The target is Elongin-B.

Target sequence: DVYLMIRRHKMTIFTEAKETTTVHELKKVVEGILKRPPEEQRLYKDDQLLDDDDRTLLDCGLSSQNCRPHIPATVGLALFRPGSGSFEPLRIDPFSSTPELPDVVKSQDSGSSSSEQALR

Starting minibinder sequence: QNYYITFFLFKKKKELEEIIEKIEKFKKGEKKYKTIELKNEGFSLNLWKIGDSILVILEKDGKRSIVTDIIPVFKEDFYILTLIVKEQN

The predicted pose of the binder on its target:
Amino acid sequence: DVYLMIRRHKMTIFTEAKETTTVHELKKVVEGILKRPPEEQRLYKDDQLLDDDDRTLLDCGLSSQNCRPHIPATVGLALFRPGSGSFEPLRIDPFSSTPELPDVVKSQDSGSSSSEQALR
Amino acid sequence: QNYYITFFLFKKKKELEEIIEKIEKFKKGEKKYKTIELKNEGFSLNLWKIGDSILVILEKDGKRSIVTDIIPVFKEDFYILTLIVKEQN
Repeated sequence: DVYLMIRRHKMTIFTEAKETTTVHELKKVVEGILKRPPEEQRLYKDDQLLDDDDRTLLDCGLSSQNCRPHIPATVGLALFRPGSGSFEPLRIDPFSSTPELPDVVKSQDSGSSSSEQALR
Repeated sequence: QNYYITFFLFKKKKELEEIIEKIEKFKKGEKKYKTIELKNEGFSLNLWKIGDSILVILEKDGKRSIVTDIIPVFKEDFYILTLIVKEQN
């Protein structure tokens, strides 16, 4: 199995795939979530455009050896801009820093942060 | 303040249902802390009871982020746990 983060701006999709999964099939996963068809998507590995939708992830250098569950590989995503007739540039925002723990939480368990949270 | 949106995909309905069930059991139970693993990706949800509220933390490799919303989504072909994650300045 191959473990991936598909990332764009402040969005991340964590997914499991196969080495035999094609670039097109990965775009179908994105379509299911973002409602954007594959022809409006560009996927990138290490800033390289994956321009052949029929290639497998293995053919693109994404193997079970380097896309581990605890170290998933990053696939960049850029979307087509219908108003301008061109694709946006690839941009992946960094993850936020870990917040400070309040003293009360630290005394009960090590290493966790705290804040008020609502479940929906 | 800005937020990140993180989606975890599951192929089986039961996988997502089990995560939701664990959260609901924690809310009703007496434990003050619980960890729920999110598949084999090394991410976990850390749940803390603080007063009448529950703090939810998304954690990977020691990095922790506050989760403000947990939204399960059930579709025909796959199942999504959507997390709204608070961006830190």

All structures and effects on binding described here are computed predictions, not laboratory measurements.

## Candidate 1: position 69

Introducing the swap of aspartate 69 to tryptophan into the binder greatly decreases its predicted affinity. Asp69 lies in strand 6 and has no stable contact with the target, yet with tryptophan the binder can no longer be placed reliably. The contacts do not explain why, and the starting design remains the running best.

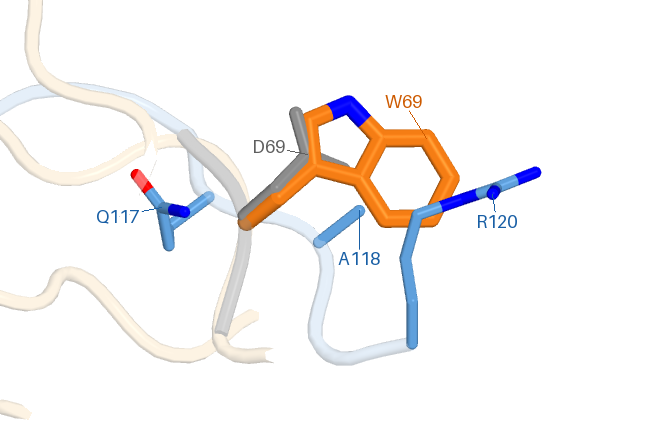
Aspartate 69 to tryptophan, overlaid on the earlier pose, with the old side chain gray, the new one orange and target Gln117, Ala118 and Arg120 blue. These views use one predicted model apiece and draw its polar contacts as dashes; some don't hold up in repeat predictions, and the text doesn't count them.

## Candidate 2: position 80

If isoleucine 80 is changed to tyrosine, the predicted verdict for binding is a large improvement. Both side chains rest against target Ile33 from strand 7, but the binder shifts, so that its Lys11 forms a salt bridge with target Glu16 and its Ile57 meets target Leu101. The broader ring may seat the whole binder more favorably. This candidate becomes the running best.

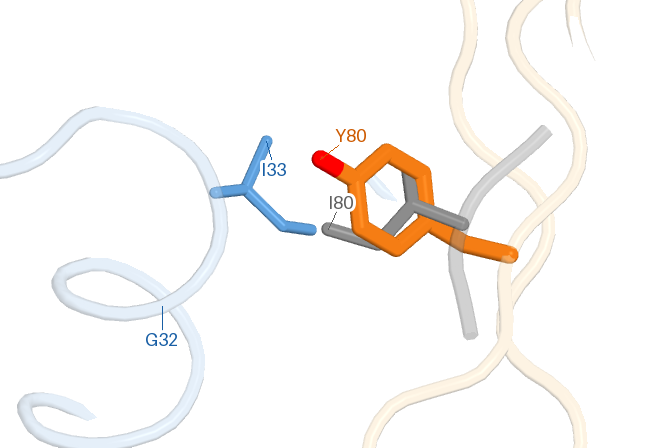
Isoleucine 80 to tyrosine, beside target Gly32 and Ile33.

## Candidate 3: position 2

The swap under evaluation is asparagine 2 to tyrosine, and the result is predicted to bind far more loosely than the running best. The binder's loop residue Asn2 lies against target Lys10, whereas tyrosine leaves no dependable binding arrangement. The ring may be too bulky here, and asparagine stays.

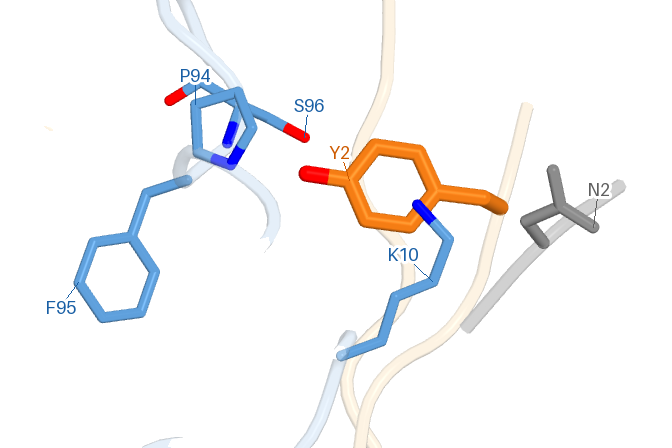
Asparagine 2 to tyrosine, overlaid on the earlier pose near target Lys10, Pro94, Phe95 and Ser96.

## Candidate 4: positions 9 and 50

Leucine 9 to arginine and isoleucine 50 to methionine are together estimated to diminish binding sharply. In strand 1, binder Leu9 makes a backbone hydrogen bond with target Phe14 and touches target Ile33, while the binder's loop residue Ile50 meets target Val104 and Val105. The altered binder has no reliable placement. A charge near nonpolar Ile33 is a plausible cause, but the swaps cannot be separated, and neither is kept.

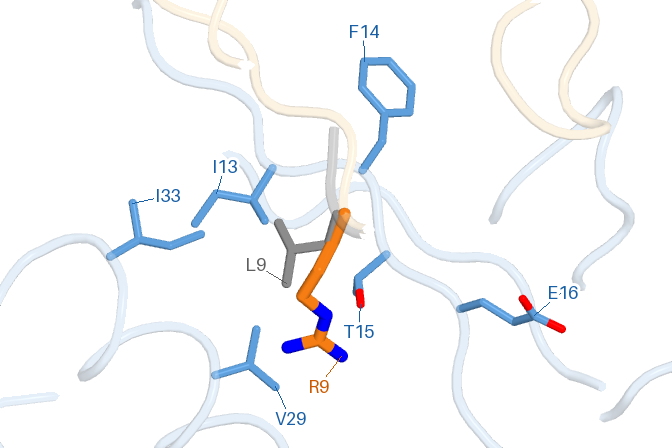
Leucine 9 to arginine, overlaid on the earlier pose near target Phe14, Thr15 and Ile33.

## Candidate 5: positions 11 and 43

Introducing lysine 11 to arginine with phenylalanine 43 to valine greatly lowers predicted affinity. Both binder positions are in loops, where Lys11 pairs with target Glu16 and Phe43 leans on target Phe14. After the swaps, the modelled complex is uncertain. Either the reshaped charged group or the missing ring could be responsible, and both swaps are dropped.

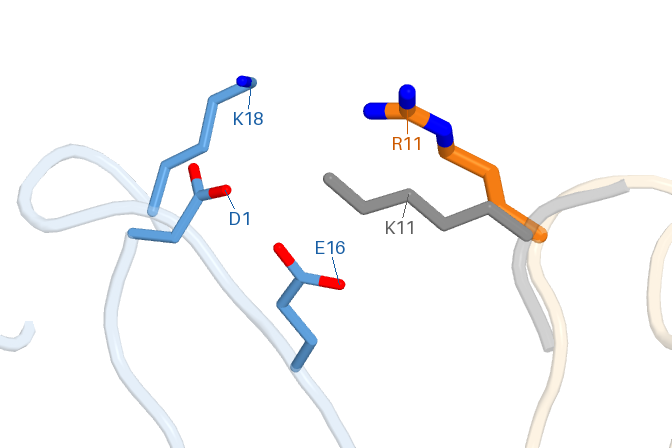
Lysine 11 to arginine, overlaid on the earlier pose near target Asp1, Glu16 and Lys18.

## Candidate 6: positions 55 and 85

If leucine 55 to proline and valine 85 to isoleucine are introduced, binding is expected to improve. In a binder loop, Leu55 contacts target Pro102, while proline only grazes target Val104. In strand 7, isoleucine reaches target Phe95, where the shorter valine has no lasting contact. This added nonpolar packing may explain the gain, although proline could also help by stiffening its loop. Both swaps enter the running best.

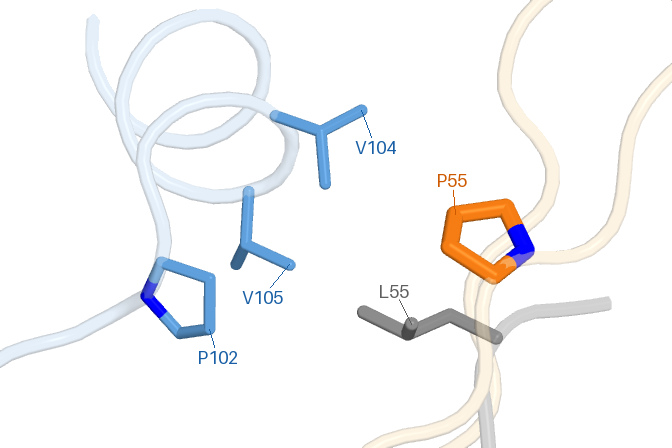
Leucine 55 to proline, with target Pro102, Val104 and Val105.

## Candidate 7: position 11

Here lysine 11 to arginine is evaluated alone, and the candidate is predicted to bind about as tightly as the running best. Binder Lys11 forms salt bridges with target Asp1 and Glu16; arginine loses them and stays near the like charge of target Lys18. The bridges seem dispensable, though a new contact between binder Tyr33 and target Arg120 may compensate. By inference, losing binder Phe43 is the likelier problem in candidate 5. Lysine is retained.

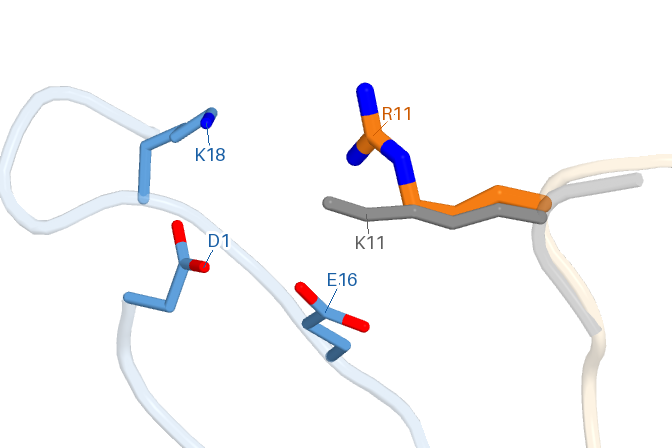
Lysine 11 to arginine, with target Asp1, Glu16 and Lys18.

## Candidate 8: position 8

Phenylalanine 8 to isoleucine is estimated to diminish binding. Either side chain touches target Phe14 from strand 1, but with isoleucine the binder moves: its Thr6 leaves that ring, and its Tyr4 loses packing on target Pro94 and a hydrogen bond to target Ser96. New contacts with target Thr98 and Pro99 apparently do not make up the difference. Phenylalanine, which may help align the strand, stays.

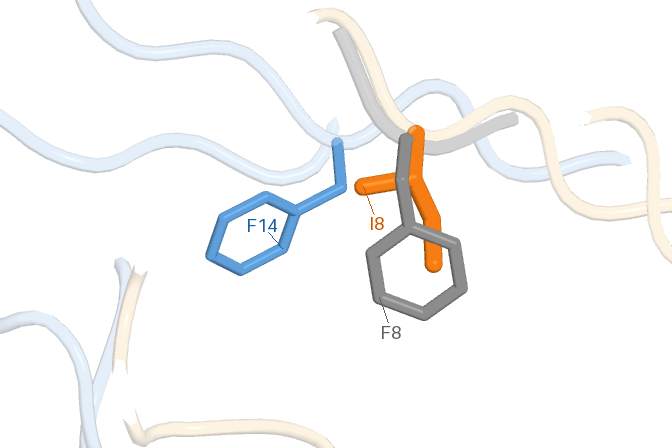
Phenylalanine 8 to isoleucine, against target Phe14.

## Candidate 9: position 7

Introducing phenylalanine 7 to aspartate decreases predicted affinity severely. Binder Phe7, in strand 1, pairs its backbone with target Thr12 and Phe14 and sets its ring among target Met11, Ile13, Ile33 and Leu34. Aspartate yields no trustworthy complex, probably because burying a charge in this hydrophobic patch is costly. The swap is discarded.

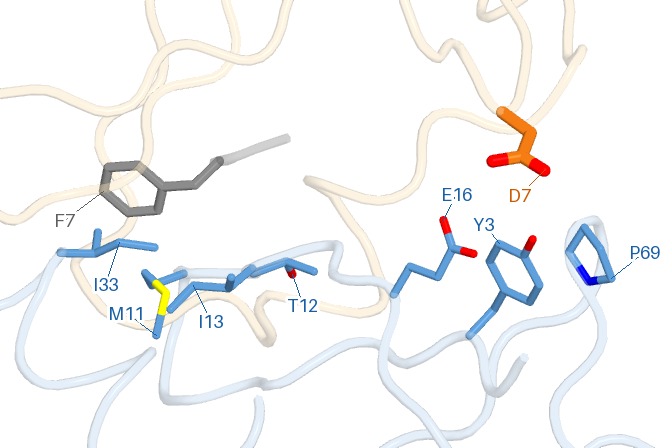
Phenylalanine 7 to aspartate, overlaid on the earlier pose near target Met11, Ile13 and Ile33.

## Candidate 10: positions 50 and 80

If isoleucine 50 to alanine and tyrosine 80 to phenylalanine are introduced, the predicted verdict is a large impairment. Binder Ile50 touches target Gln108, while alanine holds no steady contact. Binder Phe80 still meets target Ile33, but the pose changes and binder Arg64 loses its backbone pairing with target Thr98. The smaller loop residue, the missing hydroxyl or both may be at fault, and neither swap is kept.

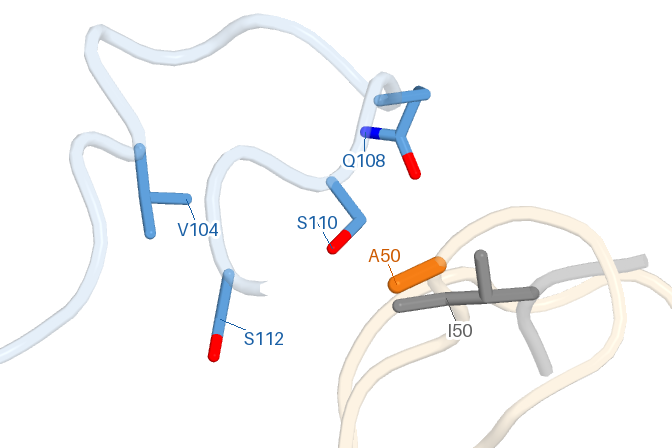
Isoleucine 50 to alanine, with target Val104, Gln108, Ser110 and Ser112.

## Candidate 11: position 7

With phenylalanine 7 to tyrosine under evaluation, the result is a looser predicted binder than the running best. Tyrosine preserves the contacts of phenylalanine, but the binder shifts, separating its Leu9 from target Ile33, its Ile50 from target Gln108 and its Arg64 backbone from target Thr98. The hydrophobic patch probably accommodates the added hydroxyl poorly, and tyrosine is not adopted.

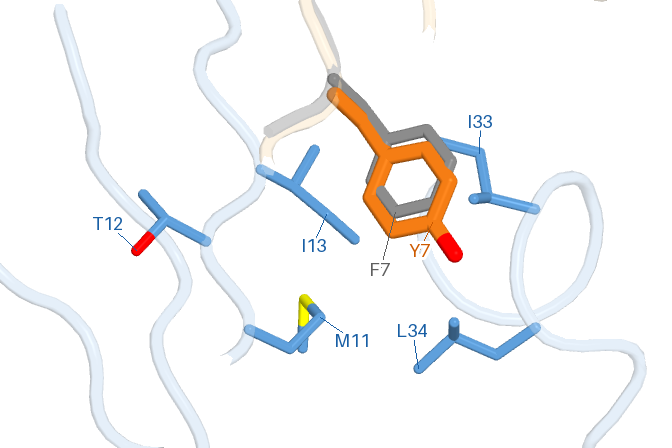
Phenylalanine 7 to tyrosine, among target Met11, Ile13, Ile33 and Leu34.

## Candidate 12: positions 40 and 41

Asparagine 40 to tyrosine and glutamate 41 to isoleucine are estimated to weaken binding greatly. In this binder loop, Asn40 contacts target Tyr3 and Glu41 contacts target Phe14; once both are replaced, no convincing placement emerges. A bulky ring beside a branched residue may distort the loop, but neither swap can be blamed alone. Both are set aside.

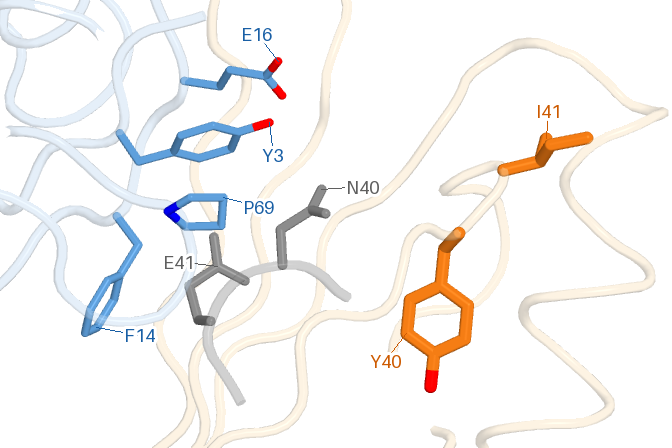
Asparagine 40 to tyrosine and glutamate 41 to isoleucine, overlaid on the earlier pose near target Tyr3 and Phe14.

## Candidate 13: positions 7 and 41

Introducing phenylalanine 7 to isoleucine with glutamate 41 to phenylalanine increases predicted affinity. Binder Ile7 keeps the strand pairing and the packing against target Ile13 and Ile33, though it gives up target Met11 and Leu34. Where binder Glu41 touches only target Phe14, Phe41 also covers target Tyr3, Thr15 and Pro72. That broader aromatic contact may supply the gain, but neither swap is tested alone. Both pass into the running best.

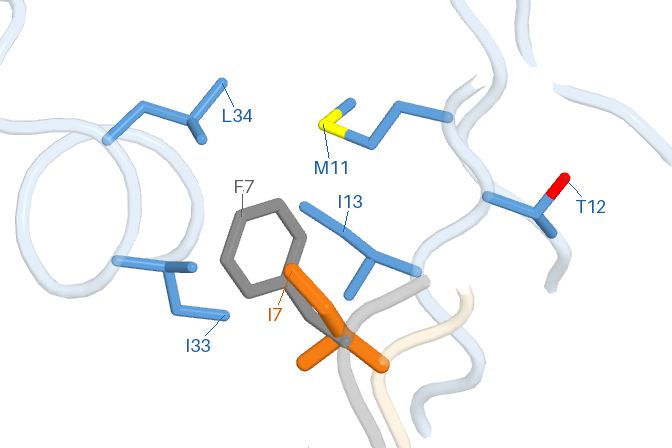
Phenylalanine 7 to isoleucine, among target Met11, Ile13, Ile33 and Leu34.

## Candidate 14: position 60

If lysine 60 is changed to leucine, binding is expected to suffer. From strand 4, binder Lys60 donates a hydrogen bond to the backbone of target His70. Leucine cannot do so and settles against target Phe14, while the binder moves and its Ile85 parts from target Phe95. The polar link appears more useful than the new packing, and lysine stays.

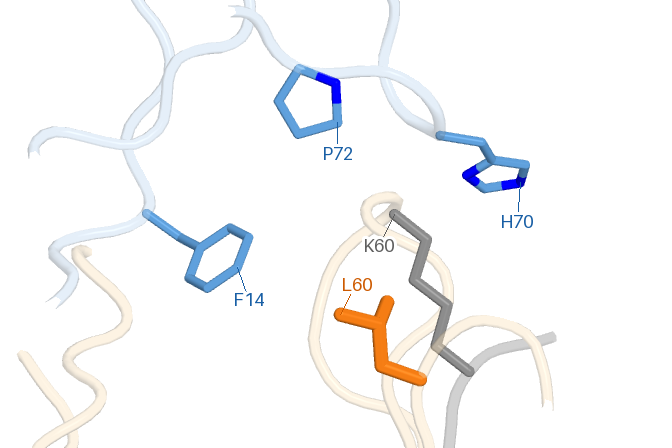
Lysine 60 to leucine, with target Phe14, His70 and Pro72.

## Candidate 15: positions 9 and 64

The swaps evaluated are leucine 9 to serine and arginine 64 to valine, and the candidate is predicted to bind more loosely than the running best. Binder Ser9 retains the contacts with target Phe14 and Thr15. In strand 5, binder Val64 retains those with target Thr98 and Leu101 but lacks arginine's hydrogen bond to the backbone of target Pro99. That loss, or serine's weaker preference for strands, could account for the decline. Neither swap is kept.

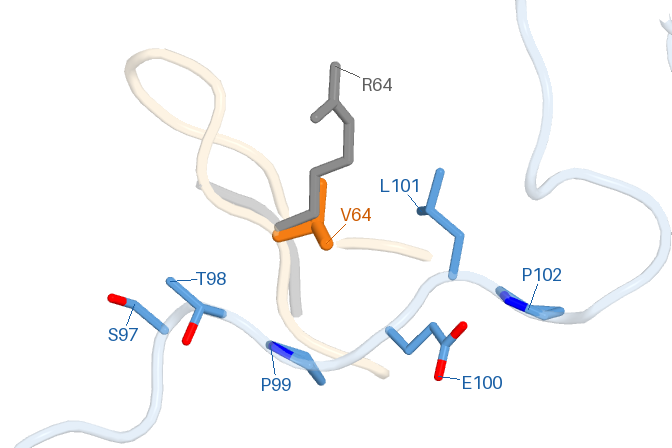
Arginine 64 to valine, alongside target Thr98, Pro99 and Leu101.

## Candidate 16: positions 27 and 40

Lysine 27 to valine and asparagine 40 to glutamine are estimated to leave binding essentially unchanged. Binder position 27, in helix 1, has no persistent target contact with either residue. Binder Asn40 rests on target Tyr3, whereas glutamine merely brushes it and target Pro69. Binder Phe41 also loses target Tyr3, Thr15 and Pro72, which cautions against crediting those contacts for candidate 13. The running best stands.

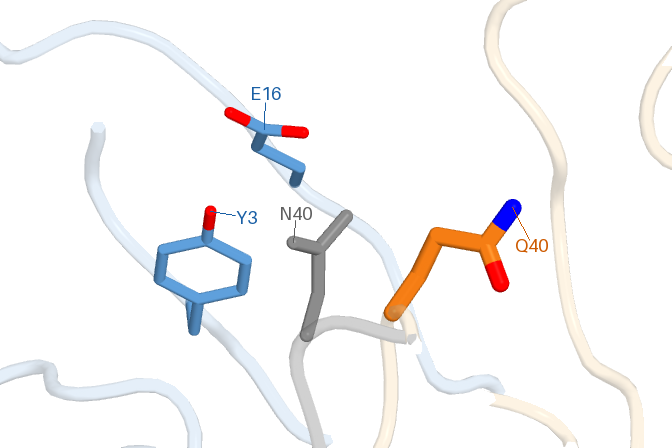
Asparagine 40 to glutamine, with target Tyr3 and Glu16.

## Candidate 17: positions 9 and 70

Introducing leucine 9 to proline with isoleucine 70 to valine greatly decreases predicted affinity. Binder Pro9 still touches target Thr15 but, lacking an amide hydrogen, loses the backbone bond to target Phe14. The salt bridge from binder Lys11 to target Glu16 also disappears. Binder position 70, in strand 6, has no stable target contact before or after, so interrupted strand pairing is the likelier cause. Both swaps are dropped.

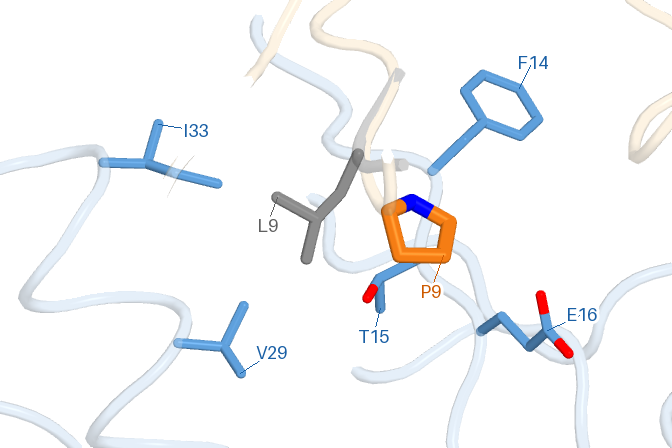
Leucine 9 to proline, with target Phe14, Thr15 and Glu16.

## The overall best and the target's preferences

Candidate 13 is the overall best and is predicted to bind far better than the starting design. It carries phenylalanine 7 to isoleucine, glutamate 41 to phenylalanine, leucine 55 to proline, isoleucine 80 to tyrosine and valine 85 to isoleucine.

Final sequence: QNYYITIFLFKKKKELEEIIEKIEKFKKGEKKYKTIELKNFGFSLNLWKIGDSIPVILEKDGKRSIVTDIIPVFKEDFYYLTLIIKEQN

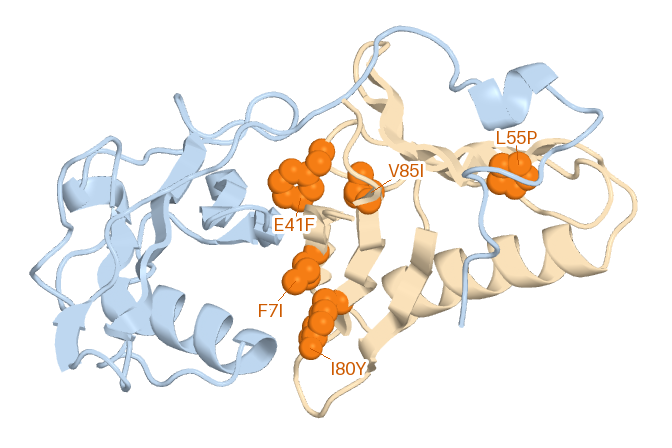
The final complex, with the target pale blue, the binder pale orange and side chains that differ from the start as orange spheres.

The predictions favor a binder whose first strand pairs, through positions 5, 7 and 9, with the target backbone from Lys10 to Phe14. Binder position 7 suits a nonpolar side chain, isoleucine or phenylalanine, facing target Ile13 and Ile33, and tyrosine is preferred at binder position 80, also against Ile33. Around target Phe14, the best design places phenylalanines at binder positions 8, 41 and 43, with the most direct evidence for position 8.

Elsewhere, the favored binder uses the long polar side chains of Lys60 and Arg64 to reach the target backbone at His70 and Pro99, and sets its nonpolar Ile85, Pro55 and Ile50 against target Phe95, Val104 and Val105, respectively. The predictions disfavor aspartate or tyrosine at binder position 7, tyrosine at 2 and tryptophan at 69. With less certainty, since the evidence comes from paired swaps, they also argue against shrinking binder positions 43 and 50 or replacing its Leu9, particularly with a proline that interrupts the pairing between strands.